The starting design was a 75-residue minibinder set against a UspA domain-containing protein from Actinomycetes, its first strand paired with a strand of the target.

Target: MGSPPEEHGPIVVGVDGSESSKEALRWAVRQAELTGSAVHAVIAWEYPPLYGSIGWLDAPQELGGDMKAWAGQALDGAIREVVKAGEASRVKATVAYGTASAVLLDAARGASLLVVGSRGHGGFTGVLLGSVSQHCTQYAPCPVVVVRGTDR

Starting design: EIIVLFAVPPRMPVEAEEEPDPDGRPLDARLRELAPDPRTGRKLFYVEILDPNSGIDIDWEREPDGRLAIRVRRR

Backbone model:
């Protein structure tokens, strides 16, 4: 018999700067604090699909760098808003290229839990989910938690 | 209120329950098991915490045998 069962993997949380994603981040950090887990806060960026064509190959490389920087700033802002300074070391920020669904599913491969907001923009009614949240609940290799706070 | 939906992979054994308050007070939360997702077979658990300041929390734990335990209780 080897060591005890594996430790919990990290809690991965998807962040896009929306209020629901910030509520998901808040919930994830609380859960990690209770379990002693690490939090991997992840934001995705990509070129717009039409700009990935031959026409976009002629564009300056600056566009990709600008979009990545905007994603990084949004993630850092969300962490500063939501995570207390004393808890910041628990949170690893990751900016990853790809669609939000692909990035989150890949990050979930070693996670104990994947946490997402109910949708990227707008409100939440009943059990309706945004397209990213729905895709994650369908395909993630770990349990998925969808968080909705009531701001109405 | 805070609403949490757990979507659990179909191959993962899961138990979910509300722990009654020892003093018999009503829990200001509701746990409901929904019909499994017919497309993927995932088990769905819906938890509504009516007052986030009520001391109700959701504990989840992967047991050593891989089973997921979800408990809604007053701390």
């Amino acid at each position: 018999m080897g060591s005890p069962p594996e430790e919990h993997g990290p809690i991965v949380v998807g962040v896009d700067g929306s209020e629901s994603s910030k509520e998901a981040l808040r919930w994830a950090v609380r859960q990690a604090e209770l379990t002693g887990s690490a939090v991997h806060a992840v934001i995705a960026w990509e070129y717009p699909p039409l700009y990935g064509s031959i026409g976009w190959l002629d564009a300056p490389q600056e566009l990709g760098g600008d979009m990545k920087a905007w994603a990084g700033q949004a993630l850092d802002g969300a962490i500063r808003e939501v995570v207390k300074a004393g808890e910041a070391s628990r949170v690893k920020a990751t900016v990853a290229y790809g669609t939000a669904s692909a990035v989150l599913l890949d990050a979930a491969r070693g996670a104990s839990l994947l946490v997402v907001g109910s949708r990227g923009h707008g409100g939440f009614t009943g059990v309706l989910l945004g397209s990213v949240s729905q895709h994650c609940t369908q395909y993630a290799p770990c349990p998925v938690v969808v968080v909705r706070g009531t701001d109405r | 209120e805070i609403i949490v939906l757990f979507a659990v992979p179909p191959r993962m054994p899961v138990e979910a329950e509300e722990e009654p308050d020892p003093d018999g007070r009503p829990l200001d939360a509701r746990l409901r098991e929904l019909a499994p997702d017919p497309r993927t077979g995932r088990k769905l658990f819906y938890v509504e915490i009516l007052d986030p300041n009520s001391g109700i929390d959701i504990d989840w734990e992967r047991e050593p045998d891989g089973r997921l335990a979800i408990r809604v209780r007053r701390r």

Binder Ile3, Leu5 and Ala7 made backbone hydrogen bonds with target Arg148, Val146 and Val144. Binder loops covered target Gln138 and Pro143, while another strand met the target helix bearing Arg30 and Gln31. All structures and outcomes here were computed, and none was confirmed by experiment.

The first variant was Glu1→Tyr/Ile58→His. Glu1 had hydrogen-bonded to the backbone of target Thr150, and Ile58 had grazed target Gln31. With both edits present, the binder's hold was predicted to loosen. No reliable pose emerged, leaving the cause open.

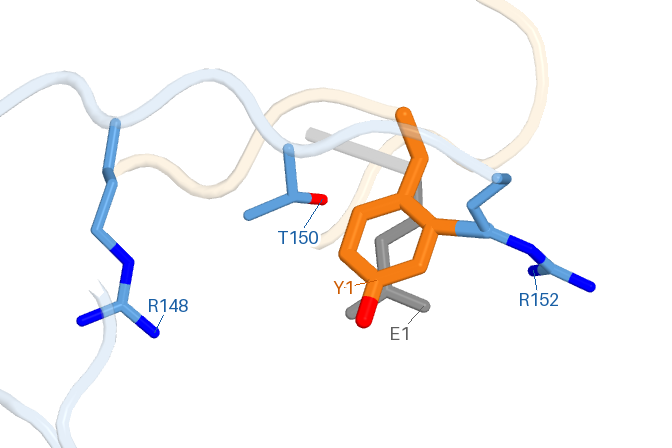
Glu1→Tyr near target Arg148, Thr150 and Arg152, with the old side chain gray, the new one orange and target residues blue. Only one of the repeated predictions is pictured each time, with dashes for its possible hydrogen bonds; a bond that most other predictions lack is treated as absent in the text.

Ile2→Phe/Phe6→Trp enlarged two first-strand residues, the former skimming target Glu23 and Arg148, the latter resting on target Val145. Computed affinity rose, and this became the working design. Phe2 lay against target Trp27 and Val147 through Gly149, while Trp6 covered target Trp27, Leu113 and Val145. Burying more nonpolar surface probably helped, though neither edit was tested alone.

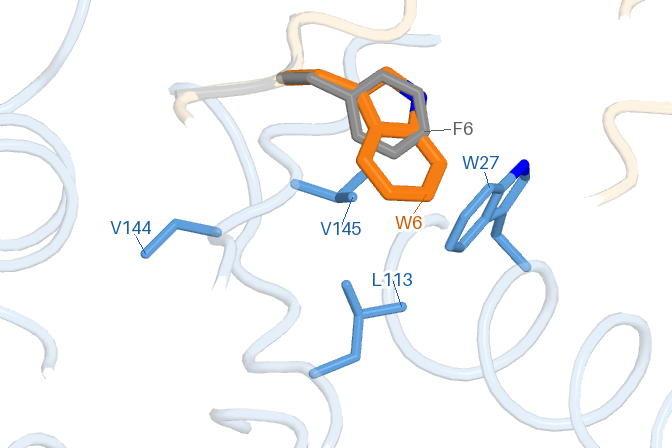
Phe6→Trp beside target Trp27, Leu113 and Val145.

Leu5→Asp put a charge on the residue paired with target Val146. Predicted affinity fell sharply, and the binder could not be placed with confidence. Aspartate generally favors strands less than leucine does, a cost this version of the strand perhaps could not absorb.

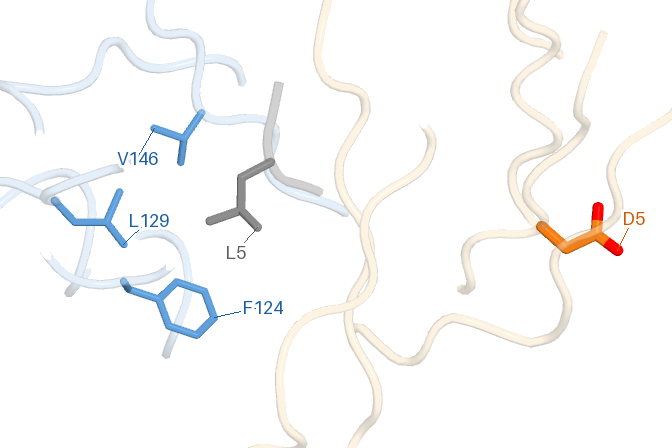
Leu5→Asp, overlaid on the earlier pose, near target Phe124, Leu129 and Val146.

In Arg42→Gln/Trp60→Ser, the loop arginine had hydrogen-bonded to the target backbone at Thr137, Gln138 and Ala140. The tryptophan had touched target Ile11, Ser112 and Leu113 and bonded to Gln31. Introducing the pair was expected to lower binding greatly. The pose was uncertain, but shortening both side chains may have weakened two contact patches at once.

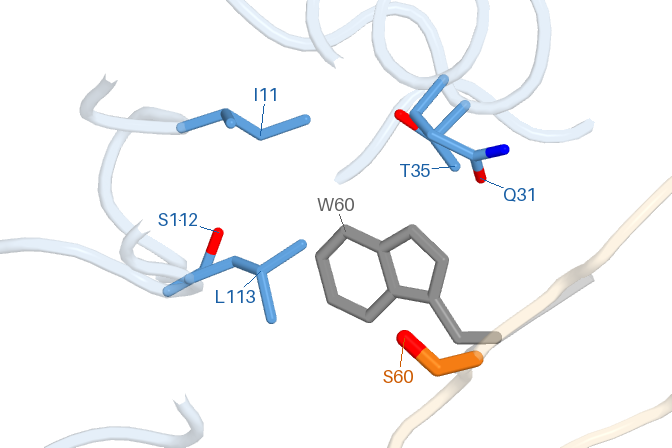
Trp60→Ser, overlaid on the earlier pose, near target Ile11, Gln31 and Leu113.

Trp60→Ile changed only that tryptophan, on the binder's fifth strand beside target Leu113. The modelled effect on binding was strongly unfavorable, with no dependable pose. In this background, isoleucine may have been too small to replace the ring.

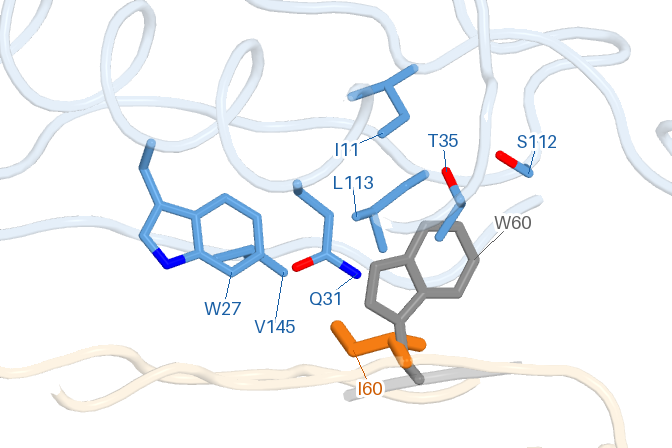
Trp60→Ile among target Ile11, Trp27, Gln31 and Leu113.

Asp57→Asn/Arg62→Met removed two charges from the same strand. Asp57 had formed a salt bridge with target Arg30, whereas Arg62 had scarcely reached target His8. With these edits in place, the predicted grip weakened. Asn57 only brushed target Gln31 and Leu34, and Met62 stayed peripheral, making the lost bridge the likelier, though unisolated, cause.

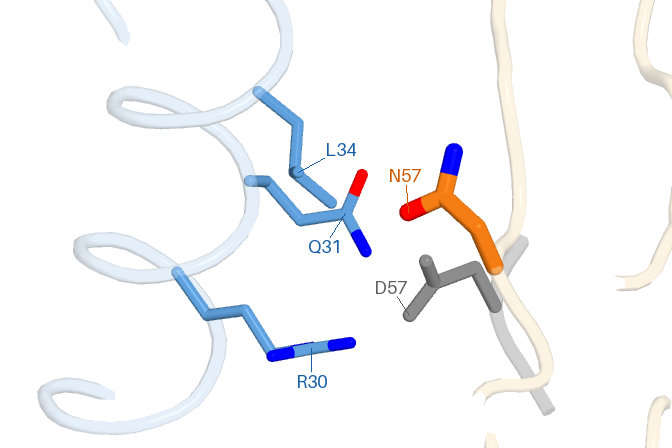
Asp57→Asn beside target Arg30, Gln31 and Leu34.

Trp6→Leu/Ile58→Phe replaced the ring lying over target Trp27, Leu113 and Val145, along with a residue whose backbone bonded to target Gln31. The prediction flagged a steep drop in affinity. Without a trustworthy pose, lost packing at position 6 could not be distinguished from crowding at 58.

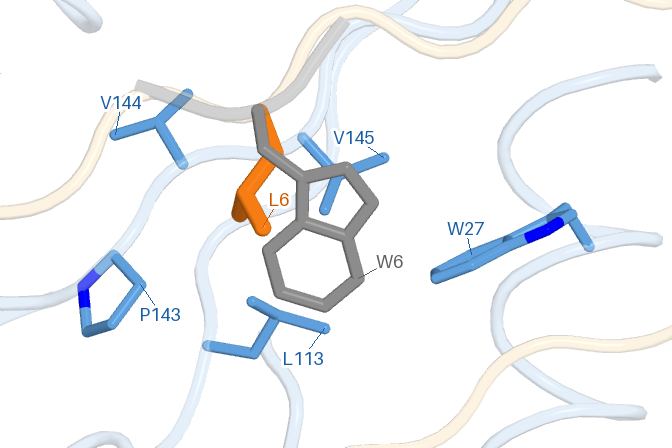
Trp6→Leu near target Trp27, Leu113 and Val145.

Leu5→Asp/Trp6→Ile changed that same ring and its neighbor, the backbone partner of target Val146. Predicted affinity went up, and both edits entered the working design. Asp5 kept the backbone bond and added a salt bridge to target Arg148. Ile6 made only light contact, but binder Val4 and Trp60 settled onto target Val145, with Trp60 leaving target Ile11 and Ser112. Since Asp5 had fared badly beside Trp6, the smaller, strand-favoring isoleucine plausibly let the strand sit where the charge became useful.

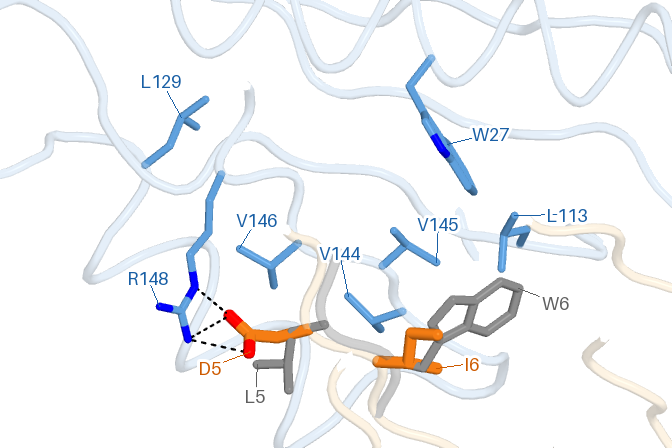
Leu5→Asp/Trp6→Ile with target Trp27, Val145, Val146 and Arg148.

Asp5→Glu lengthened the side chain bridging to target Arg148. Introducing it lowered predicted binding. The bridge and backbone pairing survived, but binder Ile3 lost its bond to target Gly149, and binder Val4 left target Val145. Accommodating the extra carbon may have displaced the strand.

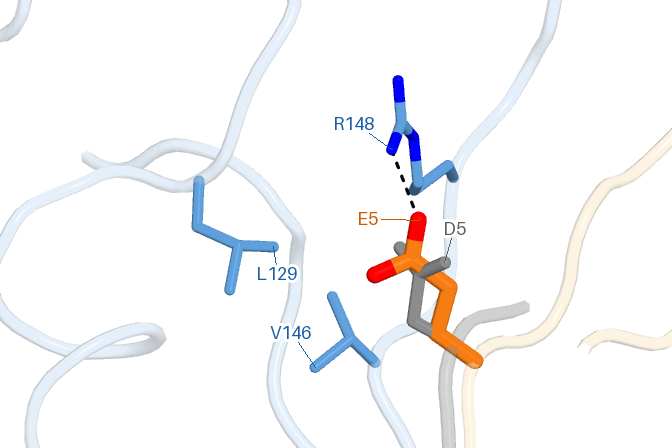
Asp5→Glu near target Leu129, Val146 and Arg148.

Thr40→Ser/Trp60→Ser trimmed a loop residue resting on target Gln138 and the ring now covering target Trp27, Leu113 and Val145. The computed verdict on binding was unfavorable. Ser40 hardly reached its partner, and Ser60 offered just a bond from its backbone to target Gln31. Lost packing apparently outweighed new first-strand contacts with target Phe124.

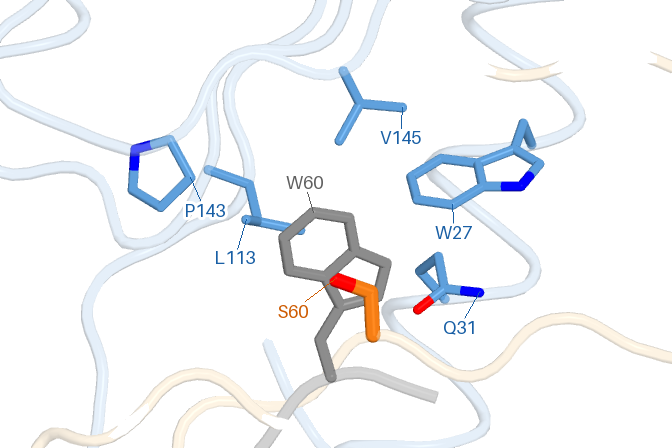
Trp60→Ser among target Trp27, Gln31, Leu113 and Val145.

In Ile6→Val/Ala7→Leu, the isoleucine had skimmed target Val144 and Val145, while the alanine had sat against target Thr137 and paired with Val144. With both changed, the modelled hold loosened greatly. No pose was convincing, though leucine may have been too bulky for the space at position 7.

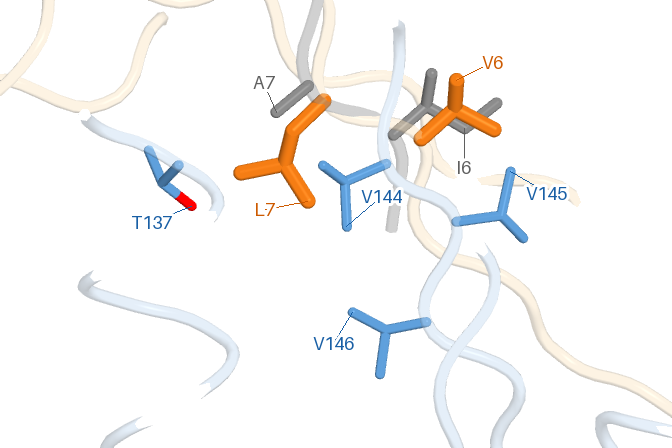
Ile6→Val/Ala7→Leu beside target Thr137, Val144 and Val145.

Arg42→Met removed the charged group that bonded to the target backbone at Thr137, Gln138 and Ala140. Computed affinity stayed about level, and the working design kept arginine. Met42 retained only packing against target Thr137, suggesting that those hydrogen bonds brought little net benefit.

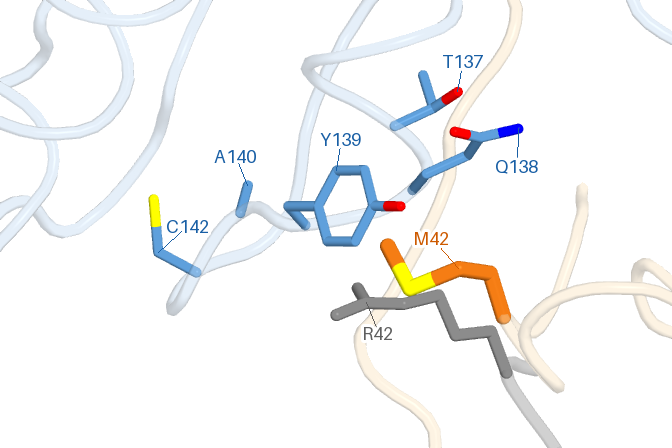
Arg42→Met near target Thr137, Gln138 and Ala140.

Arg39→Tyr/Arg75→Trp made two loop residues aromatic, one at the fringe of target Gln138 and one lying on target Leu34. Predicted affinity went far down. Tyr39 found no lasting partner, Trp75 leaned on target Arg30, and binder Ile3 lost its bond to target Gly149. These modest shifts did not explain so large a loss.

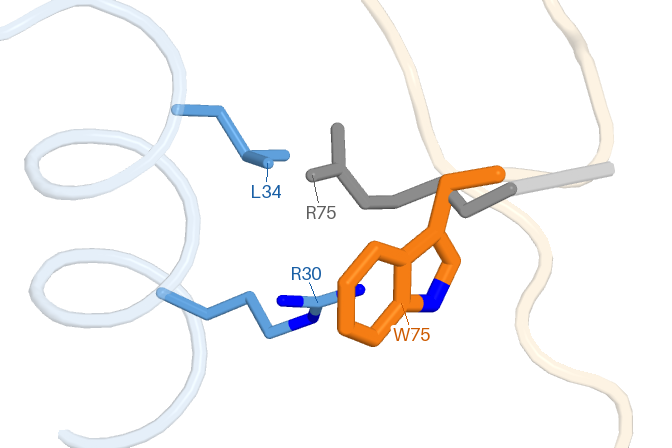
Arg75→Trp beside target Arg30 and Leu34.

Asp57→Pro replaced the salt-bridge partner of target Arg30. Introducing proline was predicted to reduce binding severely, and the pose was unresolved. Proline lacks both the charge and a backbone amide hydrogen, so it probably disturbed the strand as well as removing the bridge.

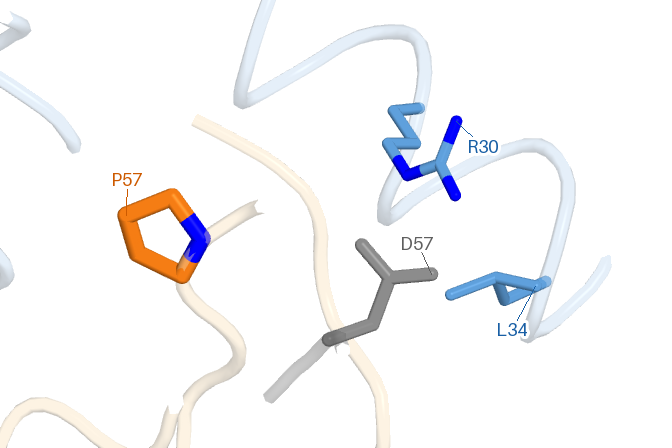
Asp57→Pro, overlaid on the earlier pose, near target Arg30 and Leu34.

Glu1→Pro/Ala7→Ser altered the binder's tip, by then only loosely touching target Thr150 and its neighbors, and the alanine against target Thr137. The predicted effect on binding was favorable, and both edits were carried forward. Pro1 remained marginal, while Ser7 kept alanine's contacts and added a hydrogen bond to the backbone of target Thr137. Binder Arg42 also moved one bond from target Gln138 to Cys142. The small hydroxyl offered the clearest explanation, although the edits were not separated.

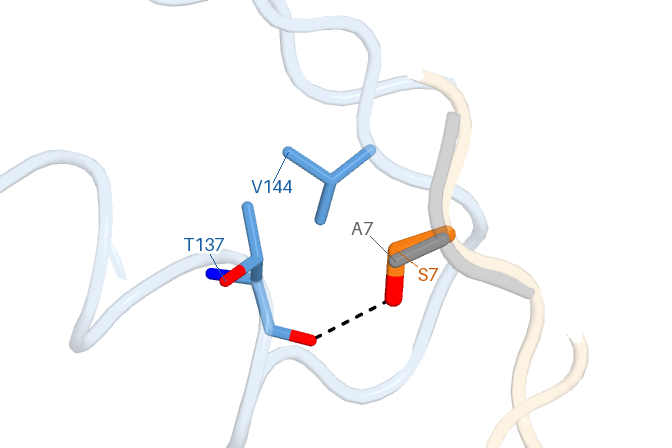
Ala7→Ser beside target Thr137 and Val144.

Asp5→Leu restored the original residue in place of the acid facing target Arg148. With leucine back, the hold was expected to slacken. Backbone pairing with target Val146 persisted, but the salt bridge vanished, and a new one between binder Arg62 and target Glu7 apparently did not compensate.

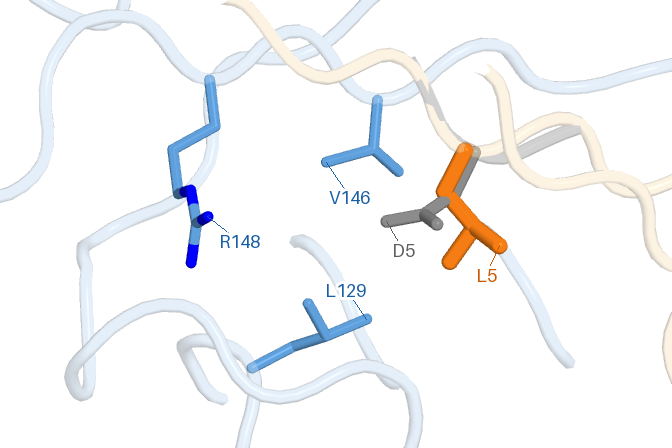
Asp5→Leu near target Leu129, Val146 and Arg148.

Trp60→Ile was tried again, with the ring now resting on target Leu113 and Val145. Modelled affinity climbed, and the edit joined the working design. Ile60 nestled against target Trp27 and bonded through its backbone to target Gln31, as binder Ile58 lost its equivalent bond. The same edit had earlier been very costly, so the intervening changes in and near the first strand had probably altered what fitted here.

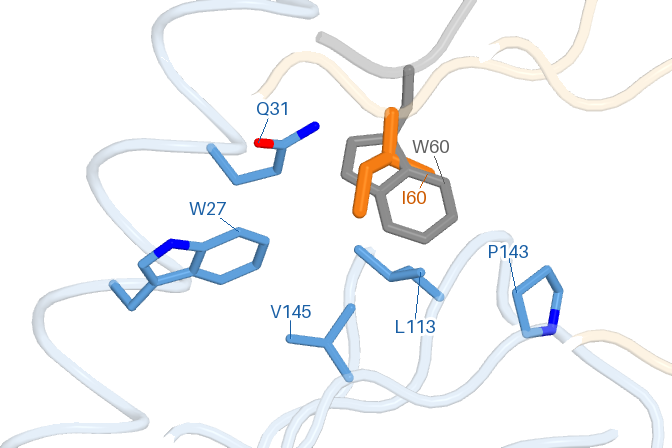
Trp60→Ile among target Trp27, Gln31, Leu113 and Val145.

That variant was the best overall and was predicted to bind far better than the start, with a confidently modelled interface. It carried Glu1→Pro/Ile2→Phe/Leu5→Asp/Phe6→Ile/Ala7→Ser/Trp60→Ile.

Final design: PFIVDISVPPRMPVEAEEEPDPDGRPLDARLRELAPDPRTGRKLFYVEILDPNSGIDIDIEREPDGRLAIRVRRR

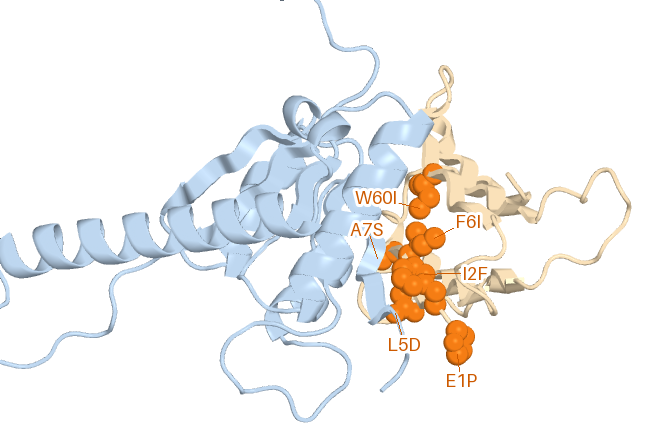
The final complex, with the target pale blue, the binder pale orange and side chains that differ from the start as orange spheres.

The predictions favored a binder strand paired along target Val144 to Gly149, with an aromatic residue at position 2 and a valine at 4 covering target Trp27 and Val147. At binder position 5, aspartate facing target Arg148 beat glutamate and leucine when position 6 held isoleucine, but fared poorly beside tryptophan. A small hydrogen-bond donor appeared to suit position 7, against target Thr137.

Beyond that strand, the favored designs kept binder Pro9, Met12 and Leu68 around target Pro143, an acid at 57 opposite target Arg30, and a hydrophobic residue at 60, whose best size depended on the rest of the interface. Position 42 tolerated methionine. The predictions argued against proline at 57 and, on the evidence of paired edits only, against asparagine at 57, serine at 60, bulk at 7, and rings at 58 or at 39 and 75 together.